Engineer: A glutamate stands out among the alanines and leucines of one helix in our target, the bacterial UPF0102 protein A9A59_0213.

The target sequence is: MVTPRRRLGDFGERVAAHRLEAAGLTILARNLRIGPHEIDLLARDGDTTVFVEVRTRRGAPGLAAESIDAAKLERLLAAALAYCEREALDPDTTRIDVVTVDLDAGGRARAIHHFRGVGIPGL

The starting minibinder, 81 residues long, is: QLSEEEYREALQEIKIRLKAQAVILRRIFKKLGIPSKVWKPILAVFKFLIDKVSDLLNKDDDDDDRNFFNYLFSDDDDDDQ

This is the structural model for those sequences.
């Protein structure tokens, strides 16, 4: 069952994925589950594995960037660590990115921002 | 020389990075078993800094910031998602 909020997030994730691909990243997975955890987008930037949080908001420009969801970010950090443990991946070779998607009233992407390296799992 | 838009975007980036670091720190403190009477004042410094950035962005009474700080200073973990 897809709620209106779920559909907004699904669209934002597709927009974010396209933006990351245009920036040269390779999307490895979408909505990746690691045990009880979920990662919005898993990507690769050269030799770096990138865990991506996608934040989508409808309204004023910049709203998505200012409305970070602390609980979801904490769950992303847990998921990223679990992924690194499962894949025997050194967390120092990974990073956390945030992509914000601001939509207008009609649901079109008004602004998209990619914040590289806001954190490293395990710290 | 920064345009008004570039300045605003830089402040937004600082704000998101401060919020991310606060969450990471909270996670570390709880993992180490540090009591809330110790970690809450430390994270209040992040709240002060985030509030200052919000003032520069002309953003008062931000519901998203209120929700963020409610989570940040909560003794309950949201670890069941």
């Amino acid at each position: 069952m897809v709620t209106p909020r779920r559909r907004l997030g699904d669209f934002g994730e597709r927009v974010a994925a396209h933006r990351l691909e245009a920036a040269g990243l390779t999307i490895l997975a979408r909505n990746l589950r690691i045990g009880p955890h979920e990662i919005d987008l898993l990507a690769r930037d050269g030799d770096t594995t990138v865990f991506v949080e996608v934040r989508t908001r409808r309204g004023a420009p910049g709203l998505a960037a200012e409305s970070i969801d602390a609980a979801k970010l904490e769950r992303l950090l847990a998921a990223a660590l679990a992924y690194c443990e499962r894949e025997a991946l050194d967390p120092d070779t990974t990073r956390i990115d945030v992509v914000t998607v601001d939509l207008d009233a009609g649901g079109r992407a008004r602004a998209i921002h990619h914040f590289r390296g806001v954190g490293i799992p395990g710290l | 020389q920064l345009s008004e838009e570039e300045y605003r975007e830089a402040l937004q980036e600082i704000k998101i990075r401060l919020k991310a670091q606060a969450v990471i720190l909270r996670r570390i403190f709880k993992k180490l078993g540090i009591p809330s009477k110790v970690w809450k004042p430390i994270l209040a410094v992040f709240k002060f800094l985030i509030d200052k950035v919000s003032d520069l962005l002309n953003k008062d009474d931000d519901d998203d910031d209120r929700n963020f700080f409610n989570y940040l200073f909560s003794d309950d973990d949201d670890d069941d998602q």

Analyst: That is target Glu74. The binder's first helix runs past it and along a hydrophobic surface, with the third helix alongside. Every structure and binding outcome here is computed, and none is measured. Residues are the binder's unless we call them the target's.

Engineer: The first step is E13I/I16G/R17L. Glu13 rests on target Phe115, Ile16 on target Ile68, Val98 and Phe115, and Arg17 hydrogen-bonds to the backbone of target Arg116 and Gly117. Is this variant worse at binding than the start?

Analyst: Yes, it is predicted to be worse, with no reliable pose. Glycine probably sacrifices packing and helix stability, and leucine cannot make arginine's side-chain hydrogen bonds.

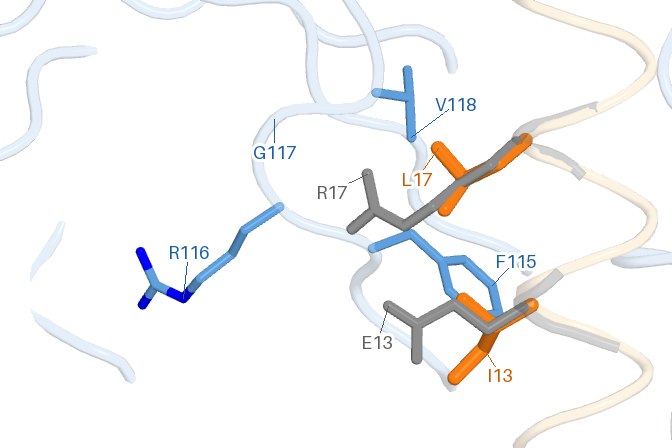
R17L and E13I overlaid on the earlier pose near target Phe115 to Val118, with old side chains gray, new ones orange and target residues blue. Dashes in these pictures mark polar contacts in a single prediction; the text counts only contacts that most of the models share.

Engineer: In the first helix, Arg27 lies against target Leu77 and Ala78. Would R27Y make the binder better?

Analyst: Probably, yes, and by a large predicted margin. Tyr27 keeps both contacts and adds target Glu74 and Leu81. A broad ring likely covers this mostly nonpolar patch better than a flexible, charged chain. This becomes the running best.

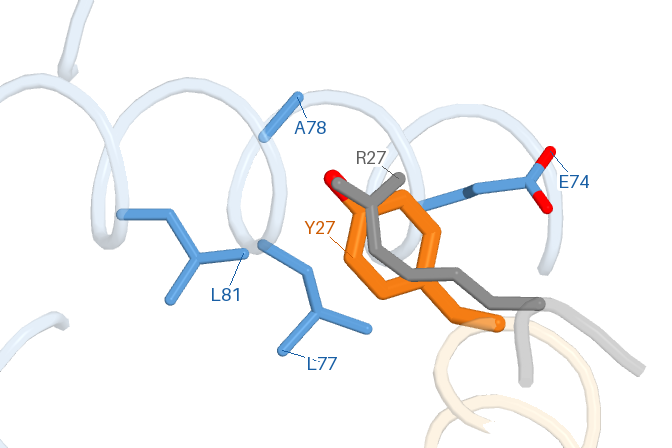
R27Y beside target Glu74, Leu77, Ala78 and Leu81.

Engineer: Gln12 and Lys19 hydrogen-bond to target Glu66, and Arg17 to the target backbone. Does Q12I/R17A/K19Y weaken or strengthen the association?

Analyst: It weakens it greatly in the prediction, leaving the placement uncertain. Removing polar anchors on both sides of the helix is a plausible cause.

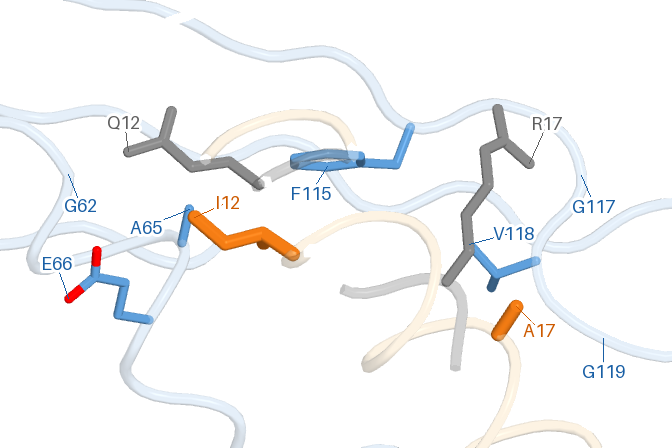
Q12I and R17A near target Glu66, Phe115 and Gly117.

Engineer: Q12V/R17E/R26K/D64E changes Gln12 and Arg17 again, plus two salt bridges: Arg26 to target Glu74 and Asp64 to target Arg57. Would it help or hurt?

Analyst: It is expected to hurt badly. Val12 and Glu17 touch the target without hydrogen bonding, and Lys26 lets go. Glu64 keeps its bridge and Lys30 picks up target Glu74, but apparently that does not compensate.

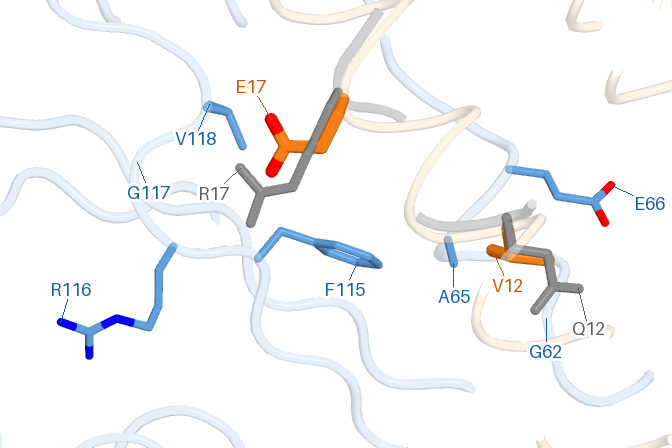
R17E and Q12V near target Ala65, Glu66, Arg116 and Val118.

Engineer: Val23 sits on target Ala70 and Leu73, Leu25 has no lasting contact, Lys59 pairs with target Glu66, and Tyr71 hydrogen-bonds to target Glu74. Does V23N/L25P/K59N/Y71F strengthen the binder's hold?

Analyst: No, predicted binding gets much weaker, and no dependable pose emerges. Proline may disrupt the first helix, and asparagine seems ill suited to the nonpolar spot at 23.

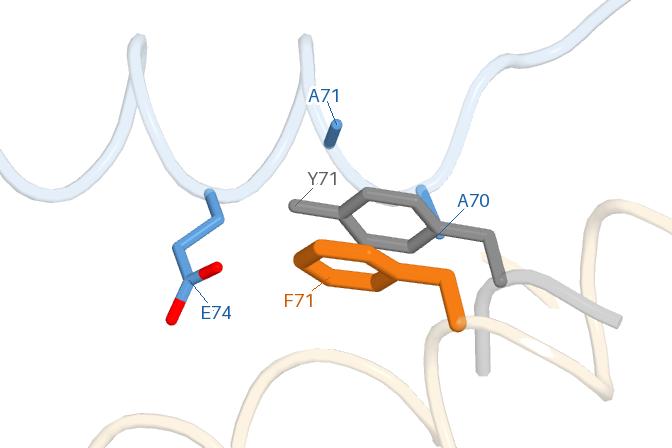
Y71F beside target Ala70, Ala71 and Glu74.

Engineer: R17A/L57H/D64Y/Y71I replaces the hydrogen-bonding Arg17 and Tyr71, the salt-bridging Asp64, and Leu57, which grazes target Glu66. What consequence does it have?

Analyst: Modelled binding becomes much weaker. The binder shifts, bringing Ile71 onto target Pro91 and Asp92, while Lys19 loses its contacts. The replaced polar groups may have helped fix its orientation.

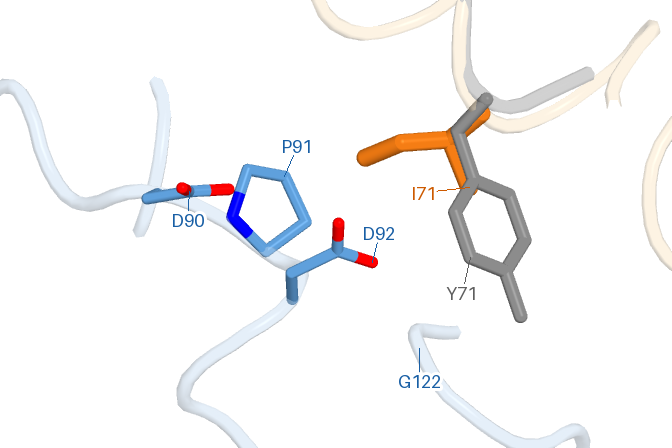
Y71I near target Pro91 and Asp92, with the old binder overlaid on the new pose.

Engineer: Gln21 only brushes target Val118. Is the Q21V variant worse at binding than the running best?

Analyst: Yes, it is predicted to be worse. Val21 brushes the same residue, so the local contact does not explain it. Elsewhere Gln12 and Phe68 lose some packing and Asp64 gains some, perhaps reflecting a small change in seating.

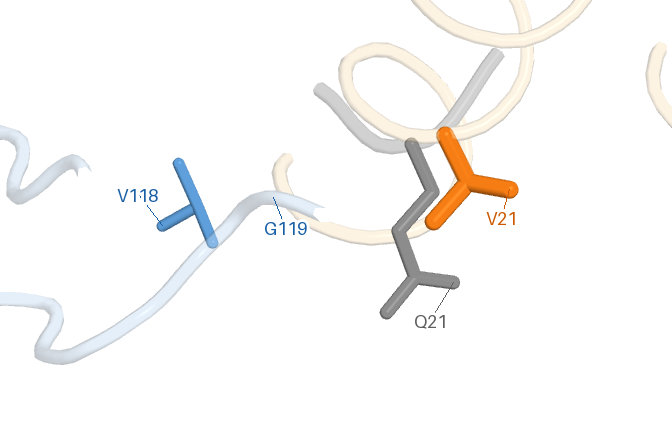
Q21V beside target Val118 and Gly119.

Engineer: Ile16 contacts target Ile68 and Phe115, Tyr71 covers target Ala70, Ala71 and Glu74, and Asp78 in the tail has no steady partner. Would I16V/Y71F/D78A make the binder better?

Analyst: Probably, yes; the prediction improves, and all three mutations carry forward. Val16 meets target Ala65 and Phe115, and Phe71 keeps the ring's packing without the hydrogen bond. Ala78 settles on target Ala71, Glu74 and Arg75, its backbone hydrogen-bonding to that glutamate. Losing a negative charge may let the tail approach, though no mutation can take sole credit.

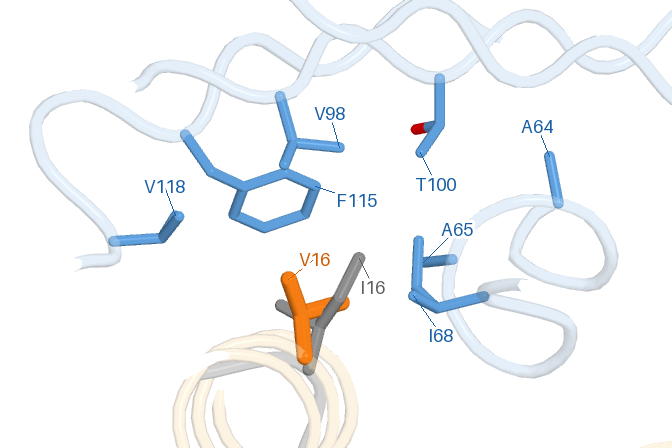
I16V among target Ala65, Ile68, Val98 and Phe115.

Engineer: K19T/D65I/F71V/A78R alters those Phe71 and Ala78 contacts, along with Lys19, bonded to the backbone of target Glu66, and Asp65, which skims that residue. Does it weaken or strengthen the association?

Analyst: It weakens the computed association sharply. Thr19 reaches target Ile68 and Ile65 grazes it, but Val71 and Arg78 both disengage. Valine is perhaps too short, and arginine too bulky, to lie against the target helix there.

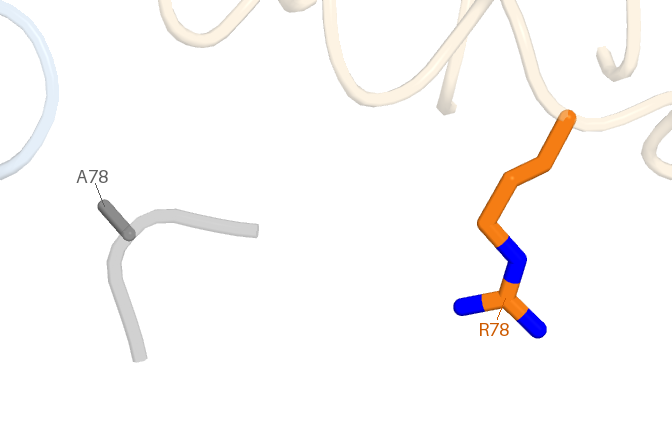
A78R, with the old binder overlaid on the new pose and no target residue close enough to draw.

Engineer: Val16 touches target Ala65 and Phe115, and Ala20 target Val118. Leu57 grazes target Glu66, while Asp77 sits near target Glu74. Would V16L/A20I/L57Q/D77E help or hurt?

Analyst: Hurt, by the prediction. Leu16 and Ile20 still pack, Gln57 gains a hydrogen bond to target Glu66, and Glu77 still faces a like charge. Lys59 loses some packing, but the contacts offer no clear explanation.

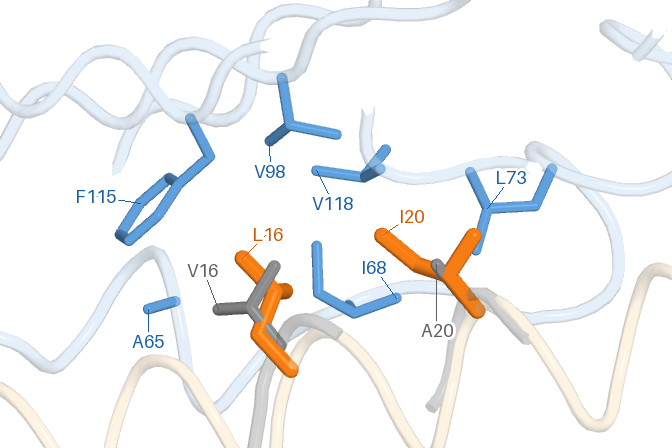
V16L and A20I near target Ile68, Phe115 and Val118.

Engineer: Gln12, Lys19 and Lys59 all engage target Glu66, and Val16 rests on target Phe115. Does Q12N/V16F/K19I/K59R strengthen the hold?

Analyst: No, modelled binding gets far weaker. Phe16 spreads across target Ile68, Val98, Thr100 and Phe115, and Arg59 keeps the salt bridge, but the hydrogen bonds from 12 and 19 vanish. Phe71 also leaves target Glu74. The extra hydrophobic contact seemingly cannot repay those losses.

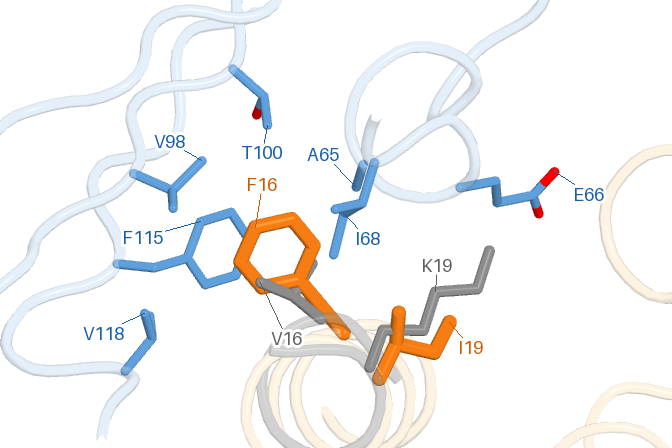
V16F and K19I near target Glu66, Ile68, Val98 and Phe115.

Engineer: Glu9 just reaches target His113, Arg17 holds the target backbone, Tyr27 covers target Leu77 and Ala78, and Phe68 meets target Ala70. What does E9S/R17F/Y27L/F68V do to binding?

Analyst: Predicted binding becomes much weaker, without a trustworthy pose. Losing two interface rings along with arginine's hydrogen bonds is the likely reason.

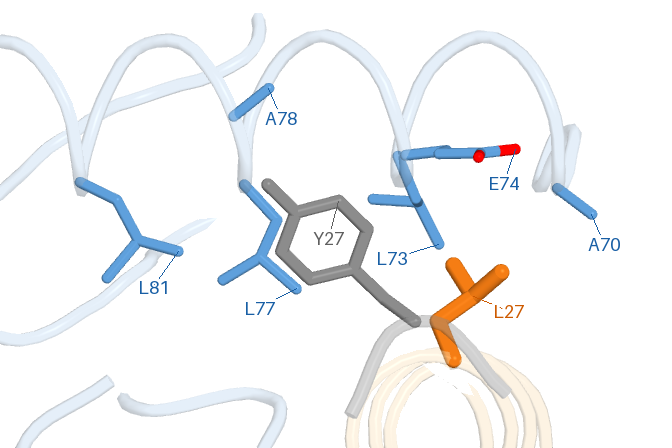
Y27L beside target Glu74, Leu77, Ala78 and Leu81.

Engineer: R17I/K19F/Q21M/Y27R replaces the backbone-binding Arg17 and Lys19, the Tyr27 ring, and Gln21, now against target Ile120. Is it worse than the running best?

Analyst: Yes, far worse in the prediction, and its placement is unresolved. It undoes the favorable tyrosine and removes hydrogen-bond donors, which probably both matter.

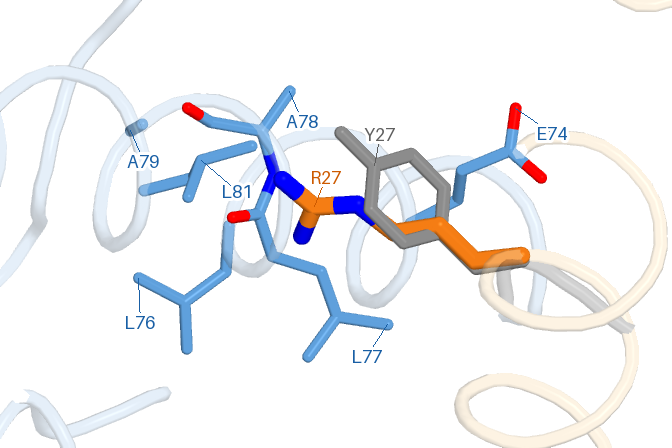
Y27R overlaid on the earlier pose near target Glu74, Leu77 and Ala78.

Engineer: Gln12 bonds to target Glu66 and Phe71 lies on target Ala70, Ala71 and Glu74, while Lys37 and Asp63 have no regular contact. Would Q12I/K37S/D63E/F71M make the binder better?

Analyst: Probably not; the prediction looks worse. Ile12 only skims the target, and Met71 keeps the alanines but misses target Glu74. Either loss could contribute.

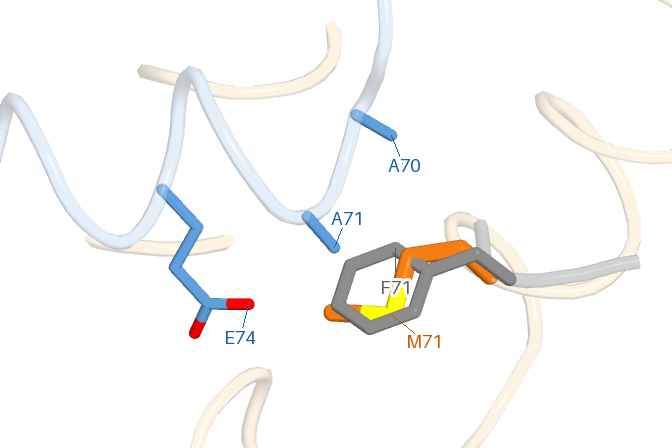
F71M beside target Ala70, Ala71 and Glu74.

Engineer: R8E/Q12I/F71M changes the same two contacting residues, plus Arg8, which has no stable target partner. Does it weaken or strengthen the association?

Analyst: It is predicted to weaken it, with the same losses at 12 and 71. The repeat points toward the shared pair of mutations without separating them.

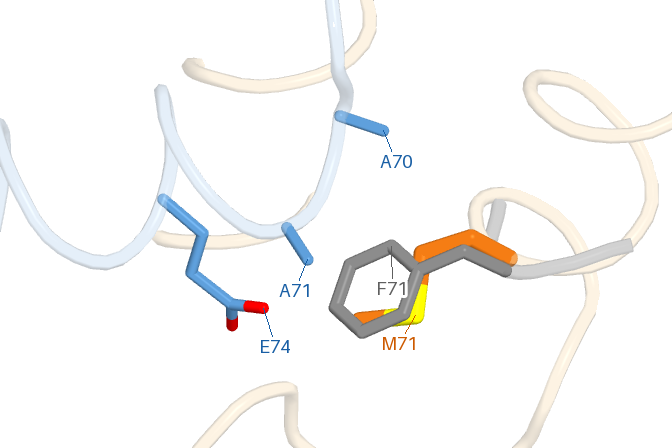
F71M with target Ala70, Ala71 and Glu74.

Engineer: Val16 and Tyr27 sit on largely nonpolar patches, Asp77 is near target Glu74, and Arg8 is free of the target. Would R8N/V16K/Y27M/D77Y help or hurt?

Analyst: It is expected to hurt greatly, and no pose is convincing. Lysine would put a charge beside target Phe115, and methionine lacks tyrosine's flat face; both are plausible costs.

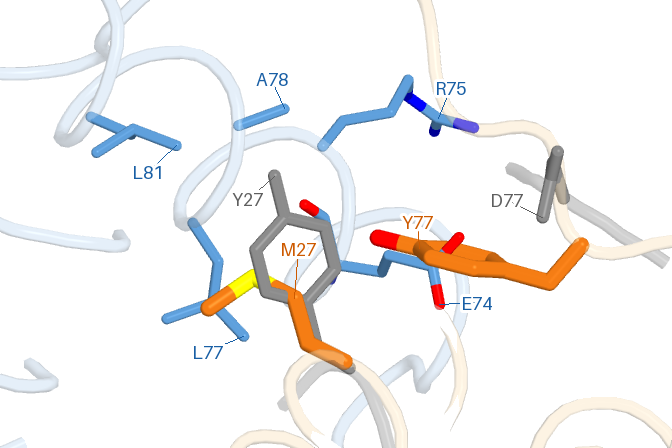
Y27M and D77Y overlaid on the earlier pose near target Glu74, Arg75 and Leu77.

Engineer: Ala20 touches target Val118, Ile24 touches target Leu77 and Gly119, and Asp62 and Asp65 lie near target Glu66. Does A20V/I24T/D62S/D65E strengthen the hold?

Analyst: Yes, it strengthens predicted binding and becomes the running best. Val20 adds target Leu73, and Thr24 meets target Leu77, Ile120 and Leu123. Ser62 removes a like charge near target Glu66, although Glu65 introduces one and Lys19 loses its hydrogen bond. A snugger fit of the first helix may explain the net gain.

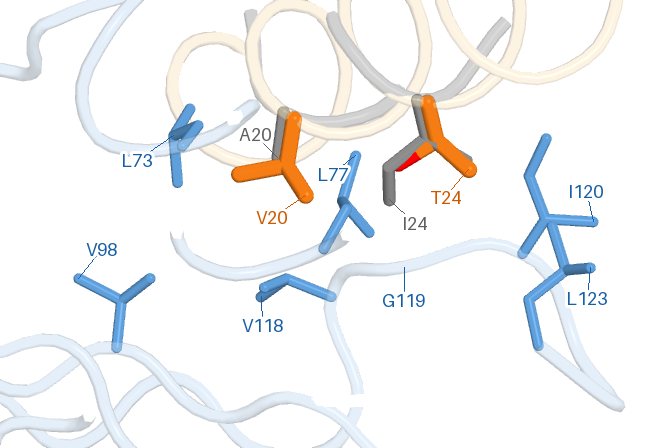
I24T and A20V among target Leu73, Leu77, Val118, Ile120 and Leu123.

Engineer: Lys15 now pairs with target Glu66. Val20 contacts target Leu73 and Val118, Leu25 target Ile120, and Ile28 target Leu123. What consequence does K15H/V20F/L25G/I28S have?

Analyst: Computed binding becomes weaker. Phe20 extends to target Ile96 and Val98, but His15 and Gly25 lose contact, Ser28 keeps very little, and Thr24 slips off target Leu77 and Ile120. The lost salt bridge and packing probably outweigh the ring's reach.

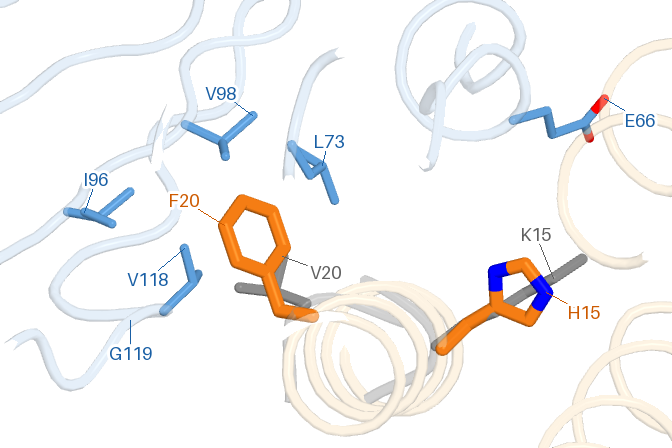
V20F and K15H near target Glu66, Leu73, Ile96 and Val98.

Engineer: Phe46 and Leu49 in the second helix have no lasting target contact, nor does Asp63, and Asp77 faces target Glu74. Is F46Y/L49A/D63E/D77S worse than the running best?

Analyst: No, it is predicted to be about equivalent, and is not kept. Ser77 brushes target Glu74 and the others stay off the interface. Removing that like charge brings no evident gain in this combination.

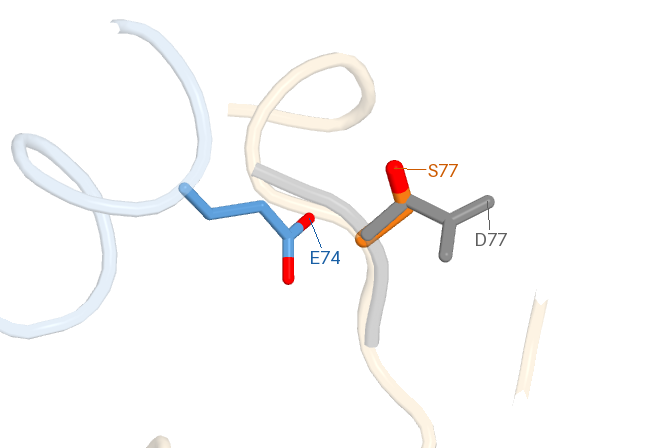
D77S beside target Glu74.

Engineer: Which design is best overall?

Analyst: The one carrying I16V/A20V/I24T/R27Y/D62S/D65E/Y71F/D78A, predicted to bind far better than the start, with a confidently modelled interface.

Its sequence is: QLSEEEYREALQEIKVRLKVQAVTLRYIFKKLGIPSKVWKPILAVFKFLIDKVSDLLNKDDSDDERNFFNFLFSDDDADDQ

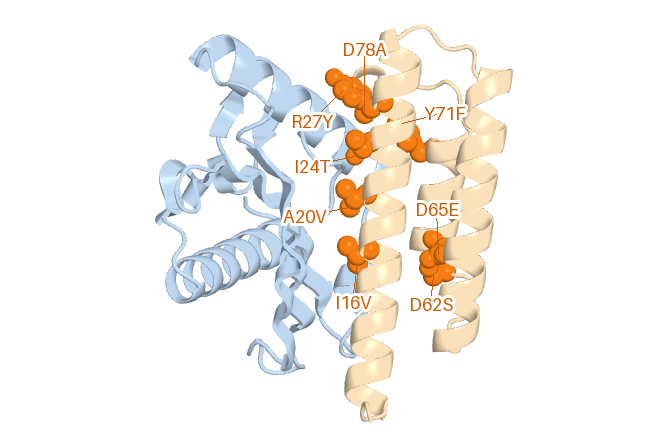
The final complex, with the target pale blue, the binder pale orange and side chains that differ from the start as orange spheres.

Engineer: So what does this target want from a binder?

Analyst: The predictions favor a first helix with an aromatic ring at 27, over target Leu77, Ala78 and Leu81; tyrosine there is the only gain isolated to one mutation. They favor compact side chains at 16, 20, 23 and 24, with Leu25 and Ile28 covering target Ile120 and Leu123. Around that core, Arg17 bonds to the target backbone, while Lys15 and Arg26 pair with target Glu66 and Glu74. A ring at 71 and a small, neutral residue at 78 complete the packing around target Glu74.

They disfavor replacing Arg17 or Gln12, removing the rings at 27 or 71, placing a charge at 16, and putting glycine or proline in the first helix. Large rings at 16 or 20 reach more of the target, yet those variants fare worse. These cautions come from combined mutations, so each remains an inference.